# Fitting a Minibinder to the Loops of a HIT Domain Protein

A surface built mostly from loops poses a mixed chemical problem. Its carboxylates and exposed backbone groups need water or polar partners, while the hydrophobic side chains among them favor cover. The target here, a HIT domain-containing protein from Bacillales, presents such a surface to a three-helix minibinder of 89 residues. All structures and binding effects described here are computed predictions, not measurements.

Target sequence: MTVNHKLEGMECMGCALAKKDLSVHVVYEDEFVCCILDHDPFNEGHTLILPKQHFRYVDEFDSETAIAVMKASQLLSKALKNIFNPNGITVCQNGGTIDELSHYHMHIVPRYENQSFASFYTEEPWDNEDLKEKLPRTRNELAKVISELF

Starting binder sequence: GPRRGRRLLFNARKFLSLLKYLLKMSAEAGLSSEATLRRQAKTRQQLIATQRLIAKIEAKAQAAGGGNPDAIPDETVDELQAEVERIKQ

Each variant is compared with the template, meaning the best design so far, and its swaps are carried forward only if it ranks higher.

## The acidic loop around target Glu100

Once N11L/V84F is made, the binder is predicted to grip the target more tightly than the starting design does. In helix 1, binder Asn11 touches only target Ile98, whereas leucine lies along Ile98, Asp99 and Glu100. In helix 3, binder Val84 has no lasting contact, but phenylalanine reaches target Glu100. Binder Leu18 meanwhile loses target Leu101.

Even acidic residues have methylene groups that a nonpolar side chain can cover, which may explain the gain. Neither swap can be credited alone, and both enter the template.

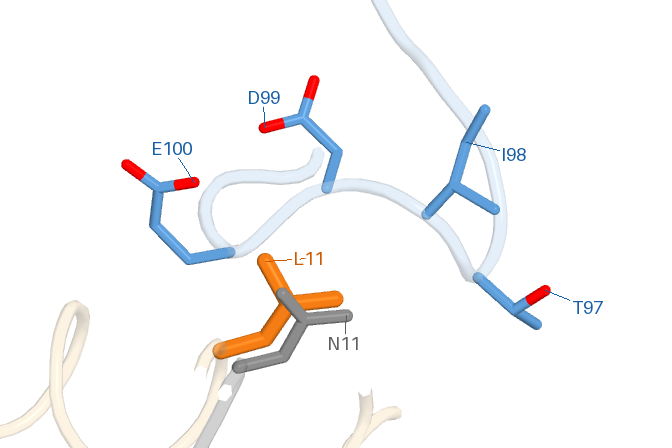
N11L beside target Thr97, Ile98, Asp99 and Glu100, with the old side chain gray, the new one orange and target residues blue. Dashes in these pictures mark polar contacts in a single prediction; the description keeps to bonds found in a majority of the models.

## Contacts around target Ser23, Ala16 and His39

Checked computationally, A29Q looks like a wash. Binder Ala29, in helix 1, has no regular partner, while glutamine rests against target Ser23 and hydrogen-bonds to it. A bond at the rim may merely replace one to water, and the template keeps alanine.

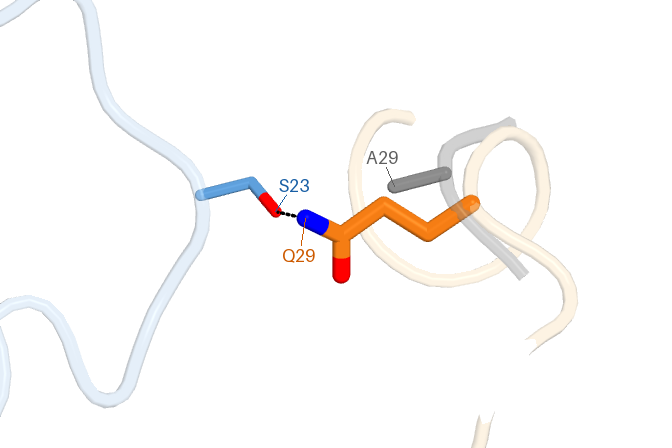
A29Q with target Ser23.

For R39V, the predicted effect on binding is neutral. Binder Arg39, in helix 2, hydrogen-bonds to the backbone of target Glu11 and Cys12 and lies against Glu11, Ala16 and Leu22. Valine keeps only the Ala16 and Leu22 contacts, and binder Phe84 loses target Glu100. The arginine's polar bonds thus seem to bring little net benefit, though valine is not adopted.

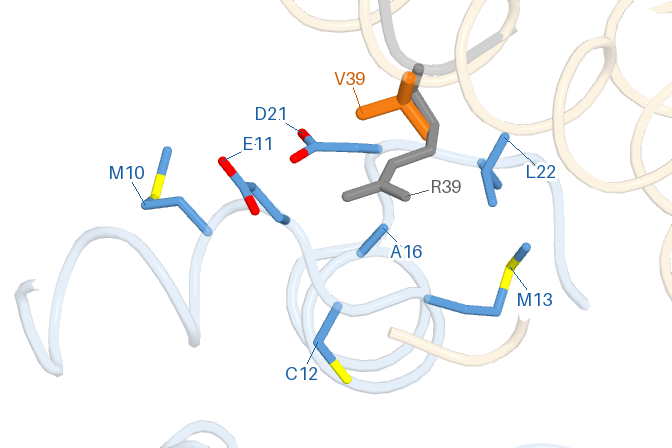
R39V with target Glu11, Cys12, Ala16, Leu22 and their neighbors.

Carrying S17D, the binder forms a modelled interaction that matches the template's. Binder Ser17, in helix 1, hydrogen-bonds to target His39, which aspartate only grazes. That bond appears dispensable.

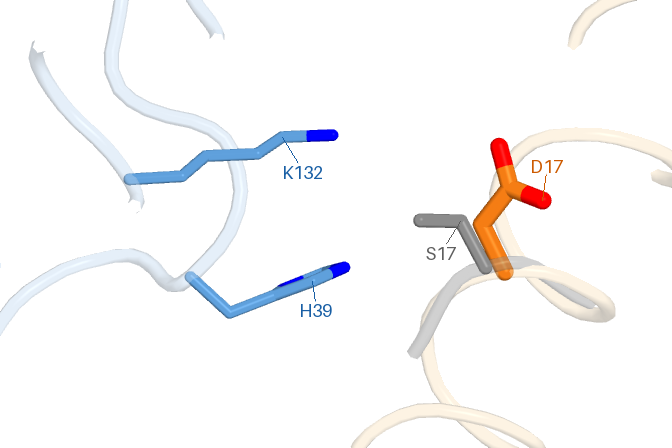
S17D with target His39 and Lys132.

With K14R, the binder is expected to hold the target about as tightly as the template does. Binder Lys14, in helix 1, pairs with target Asp40 and leans on Glu100. Arginine's broader charged group bridges to target Asp38, Asp40 and Glu100, and the side chain also meets Trp126. The cost of stripping water from these charges may offset the added pairing, and lysine stays.

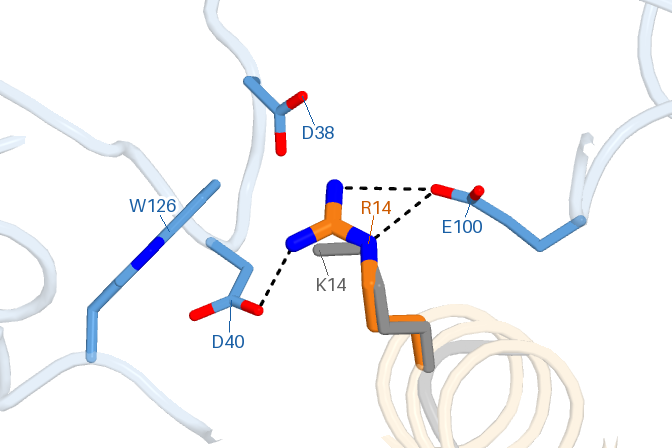
K14R with target Asp38, Asp40, Glu100 and Trp126.

In the model, Y21H/R39W looks like a downgrade. At binder position 21 in helix 1, histidine contacts target His39 as tyrosine does. Tryptophan at 39 gives up arginine's backbone hydrogen bonds and sits against target Met13, Ala16 and Leu22, while binder Leu22 parts from target Leu22. The bulky indole may crowd this patch, but the smaller ring at 21 could also be responsible. Both swaps are dropped.

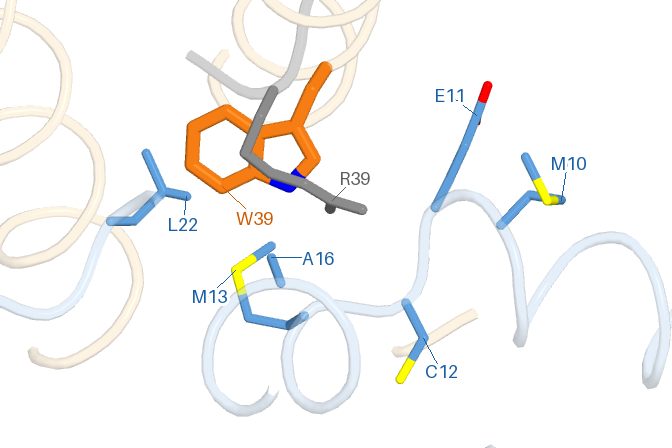
R39W with target Glu11, Cys12, Met13, Ala16 and Leu22.

The computed verdict on A29V is neutral. Where binder Ala29 makes no lasting contact, valine just brushes target Ser23. Since glutamine is also neutral here, this position seems to have little influence.

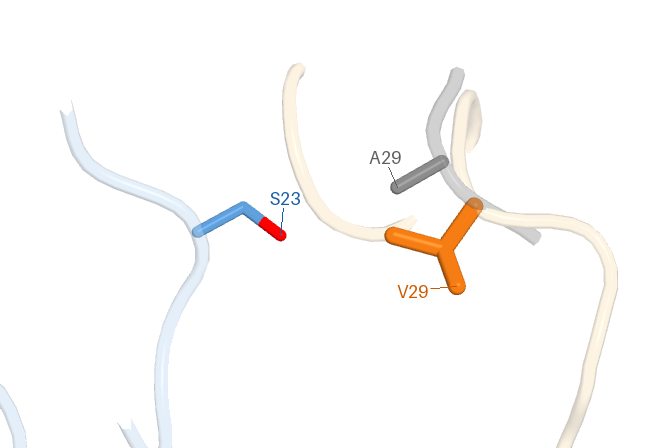
A29V with target Ser23.

The S17G/L31M variant forms an interaction predicted to equal the template's. Glycine at binder position 17 loses the hydrogen bond to target His39, and neither leucine nor methionine at binder loop position 31 engages the target consistently. The serine hydroxyl again seems optional, and the template is unchanged.

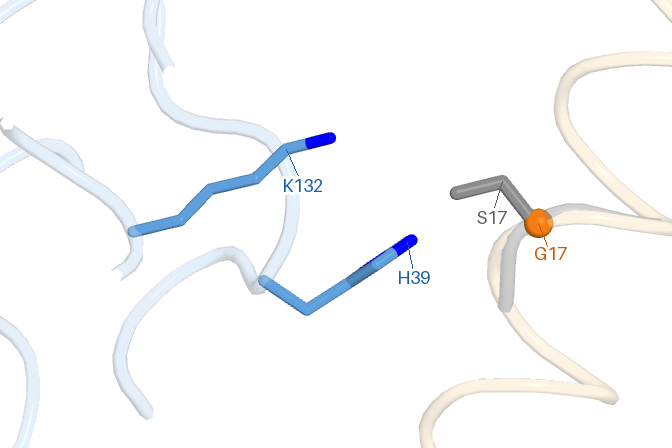
S17G with target His39 and Lys132.

## The target loop from Gly96 to Leu101

After E85N, the predicted grip is about as tight as the template's. Binder Glu85, in helix 3, only skims target Arg56, Gly96 and Thr97, and asparagine skims Thr97 alone. Removing a charge so loosely engaged probably costs little.

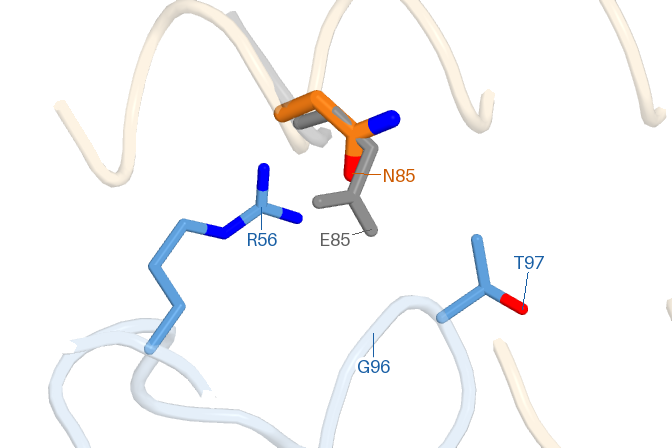
E85N with target Arg56, Gly96 and Thr97.

When modelled, K88F looks like a large downgrade. Binder Lys88, near the end of helix 3, donates a hydrogen bond to the backbone of target Asp99 and lies against Glu100. With phenylalanine, the binder cannot be placed reliably, so its new contacts are unknown. A plausible reason for the drop is that the ring offers this acidic loop neither a donor nor a positive charge. Lysine is retained.

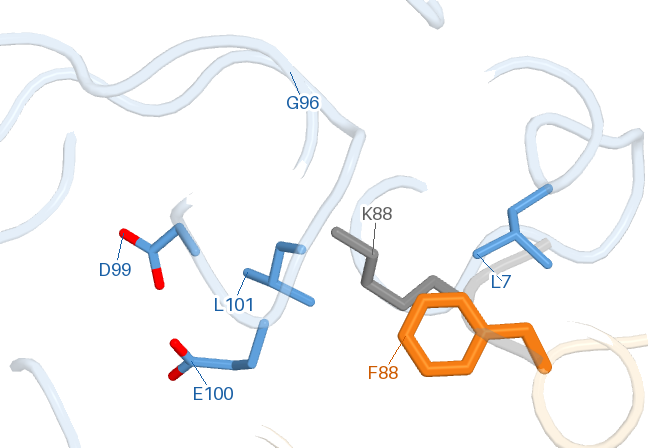
K88F with target Leu7, Gly96, Asp99, Glu100 and Leu101.

For F15Y, the prediction is neutral. Either ring at binder position 15, in helix 1, rests on target Glu100, although binder Lys88 loses its packing there in the variant. The added hydroxyl finds no evident partner and is not kept.

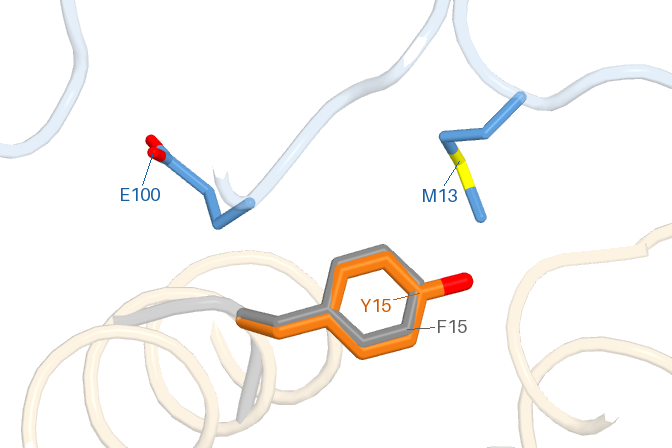
F15Y with target Met13 and Glu100.

## The acidic stretch around target Glu123

Carrying F10K, the binder matches the template in computed binding strength. Binder Phe10, in helix 1, covers target Glu123 and Glu124. Lysine instead runs along Thr122 and Glu123 and hydrogen-bonds to the Thr122 backbone. The exchange appears even, so phenylalanine remains.

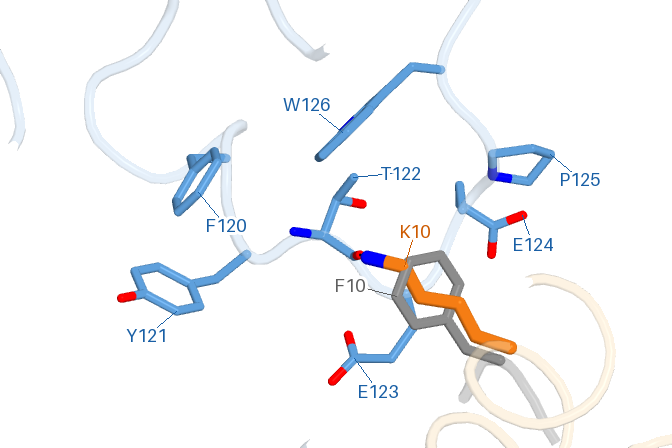
F10K with the target segment from Phe120 to Trp126.

Once R7Y/Y21I is made, the binder is expected to grip far more loosely than the template. Binder Arg7, in helix 1, contacts target Ile98 and forms a salt bridge with Glu123, while binder Tyr21 lies against target His39. The variant yields no trustworthy bound arrangement and is discarded. Loss of the charge, the ring or both could be responsible. Both variants that replace Tyr21 fare worse, but neither isolates that position.

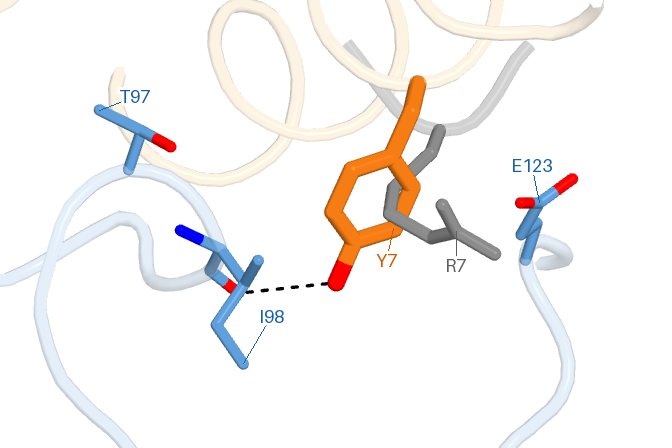
R7Y with target Thr97, Ile98 and Glu123.

By computation, R3F looks like an even trade. Binder Arg3, in the N-terminal loop, forms a salt bridge with target Glu123, and phenylalanine finds no stable contact. An ion pair on an exposed, probably mobile end may be worth little. The template keeps arginine.

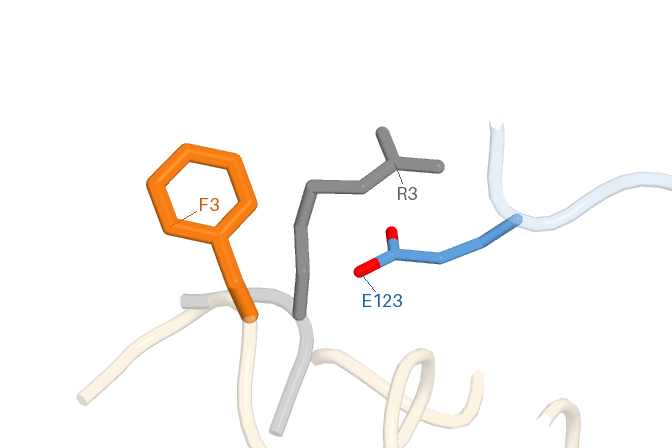
R3F with target Glu123.

## The patch from target Met13 to His25

The predicted effect of L19A on binding is favorable. Leucine and alanine at this helix 1 position both make only glancing contact with target Met13, so direct contacts do not explain the result. Elsewhere, binder Phe15 and Leu18 gain packing against target Leu101, and binder Leu31 reaches target Ser23. Removing bulk may let the binder settle differently. Ala19 joins the template.

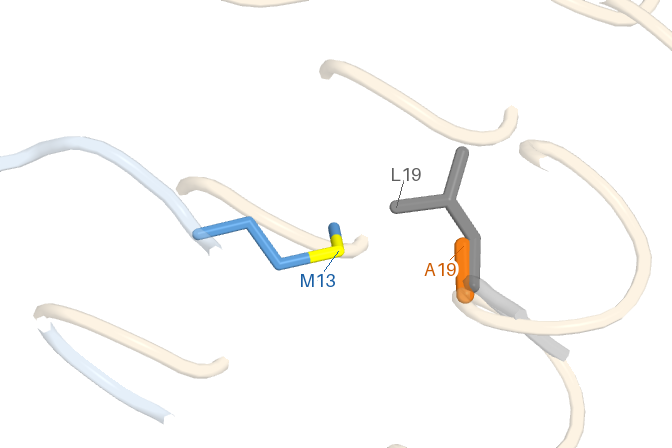
L19A with target Met13.

With T36S, the binder forms a stronger modelled interaction than the template does. Binder Thr36, in helix 2, hardly meets target Asp21, whereas serine hydrogen-bonds to its backbone. Binder Leu31 also gains contact with target Leu22. Without threonine's methyl branch, the hydroxyl is presumably freer to face its partner. The swap is kept.

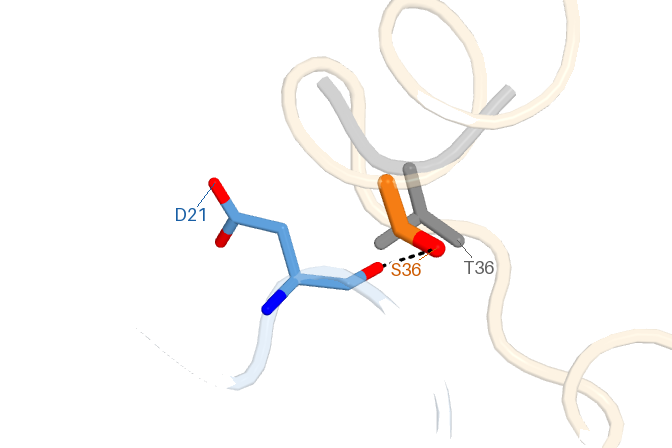
T36S with target Asp21.

After A19N, the binder is predicted to hold on about as tightly as the template. Asparagine, like alanine, only brushes target Met13. Binder Phe15 and Leu18 lose target Leu101 without evident penalty, so that packing is unlikely to be the whole explanation for L19A. Being rid of leucine's larger, nonpolar side chain may matter more. Alanine stays.

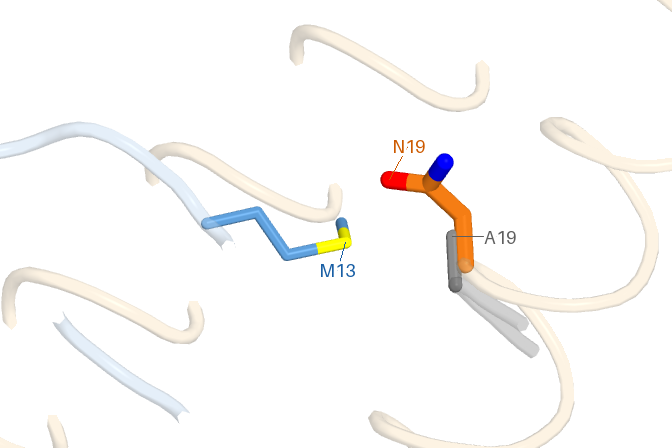
A19N with target Met13.

In the model, L22A looks like an upgrade. Binder Leu22, in helix 1, touches target Met13, Leu17 and Leu22, and alanine keeps only the last of these. Other binder residues gain, however: Leu18 meets target Leu17, Tyr21 meets target His25, and Ser36 fits against target Asp21. A large side chain can make contacts of its own while holding its neighbors away, as leucine may do here. Ala22 is carried forward.

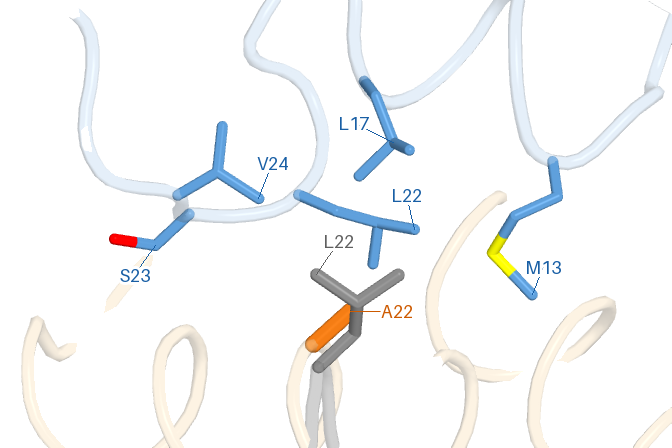
L22A with target Met13, Leu17, Leu22, Ser23 and Val24.

For R39A, the computed call is favorable. In this template, binder Arg39 hydrogen-bonds to the backbone of target Met10 and Glu11 and pairs with Asp21, but it also lies near the like charge of target Lys19. Alanine simply nestles against target Asp21 and Leu22. Binder Met25 gains target His25, while binder Thr43 loses target Met13.

Relief of repulsion may contribute, yet valine also removes the charge and is neutral in an earlier template. Alanine's small size, its preference for helices or the altered surroundings may therefore matter too. The swap is adopted.

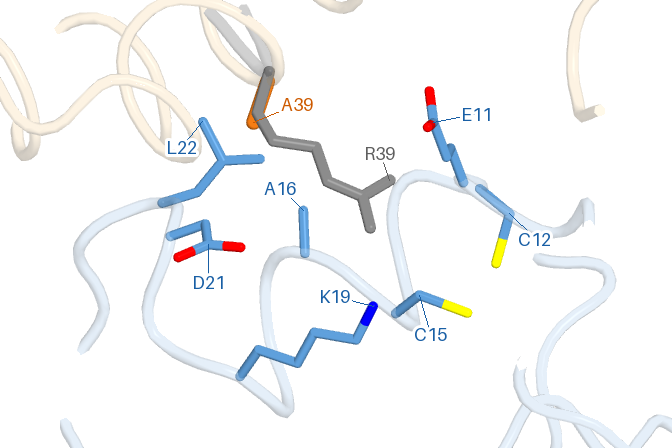
R39A with target Glu11, Ala16, Lys19, Asp21, Leu22 and their neighbors.

## The whole interface

The best design carries N11L/L19A/L22A/T36S/R39A/V84F. It ranks far above the start in predicted binding, and its interface is modelled with confidence.

Final binder sequence: GPRRGRRLLFLARKFLSLAKYALKMSAEAGLSSEASLRAQAKTRQQLIATQRLIAKIEAKAQAAGGGNPDAIPDETVDELQAEFERIKQ

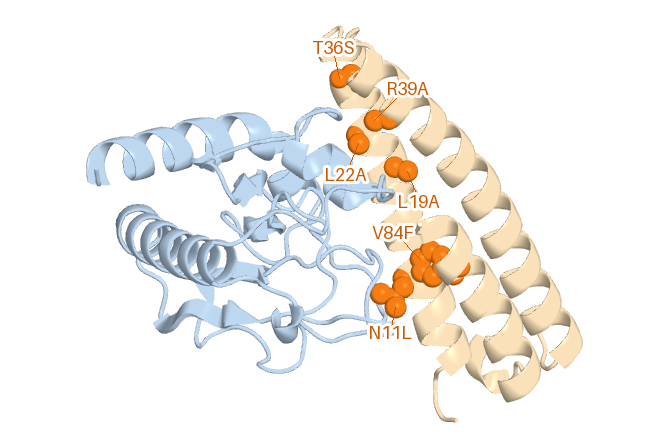
The final complex, with the target pale blue, the binder pale orange and side chains that differ from the start as orange spheres.

Along the target's Ile98 to Leu101 loop, the predictions favor nonpolar cover with a polar anchor. Binder Leu11 and Phe84, favorable as a pair, supply the cover alongside an aromatic ring at 15, and Lys88 bonds to the target backbone. Helix 1 carries much of the remaining interface: Arg7 pairs with target Glu123, a positive side chain at 14 pairs with target Asp40, and Leu18 and Tyr21 lie against target His39.

Facing target Met13 through Leu22, the predictions favor small side chains: alanine at binder positions 19, 22 and 39, with asparagine also tolerated at 19, and serine at 36 to reach the target's Asp21 backbone. The swaps tried at binder positions 3, 10, 17, 29, 31 and 85 make little difference, and extra hydrogen bonds or salt bridges do not reliably help. The changes to avoid are phenylalanine in place of Lys88 and the pairs R7Y/Y21I and Y21H/R39W, so the cautious course is to keep Arg7, Tyr21 and Lys88 and leave position 39 small.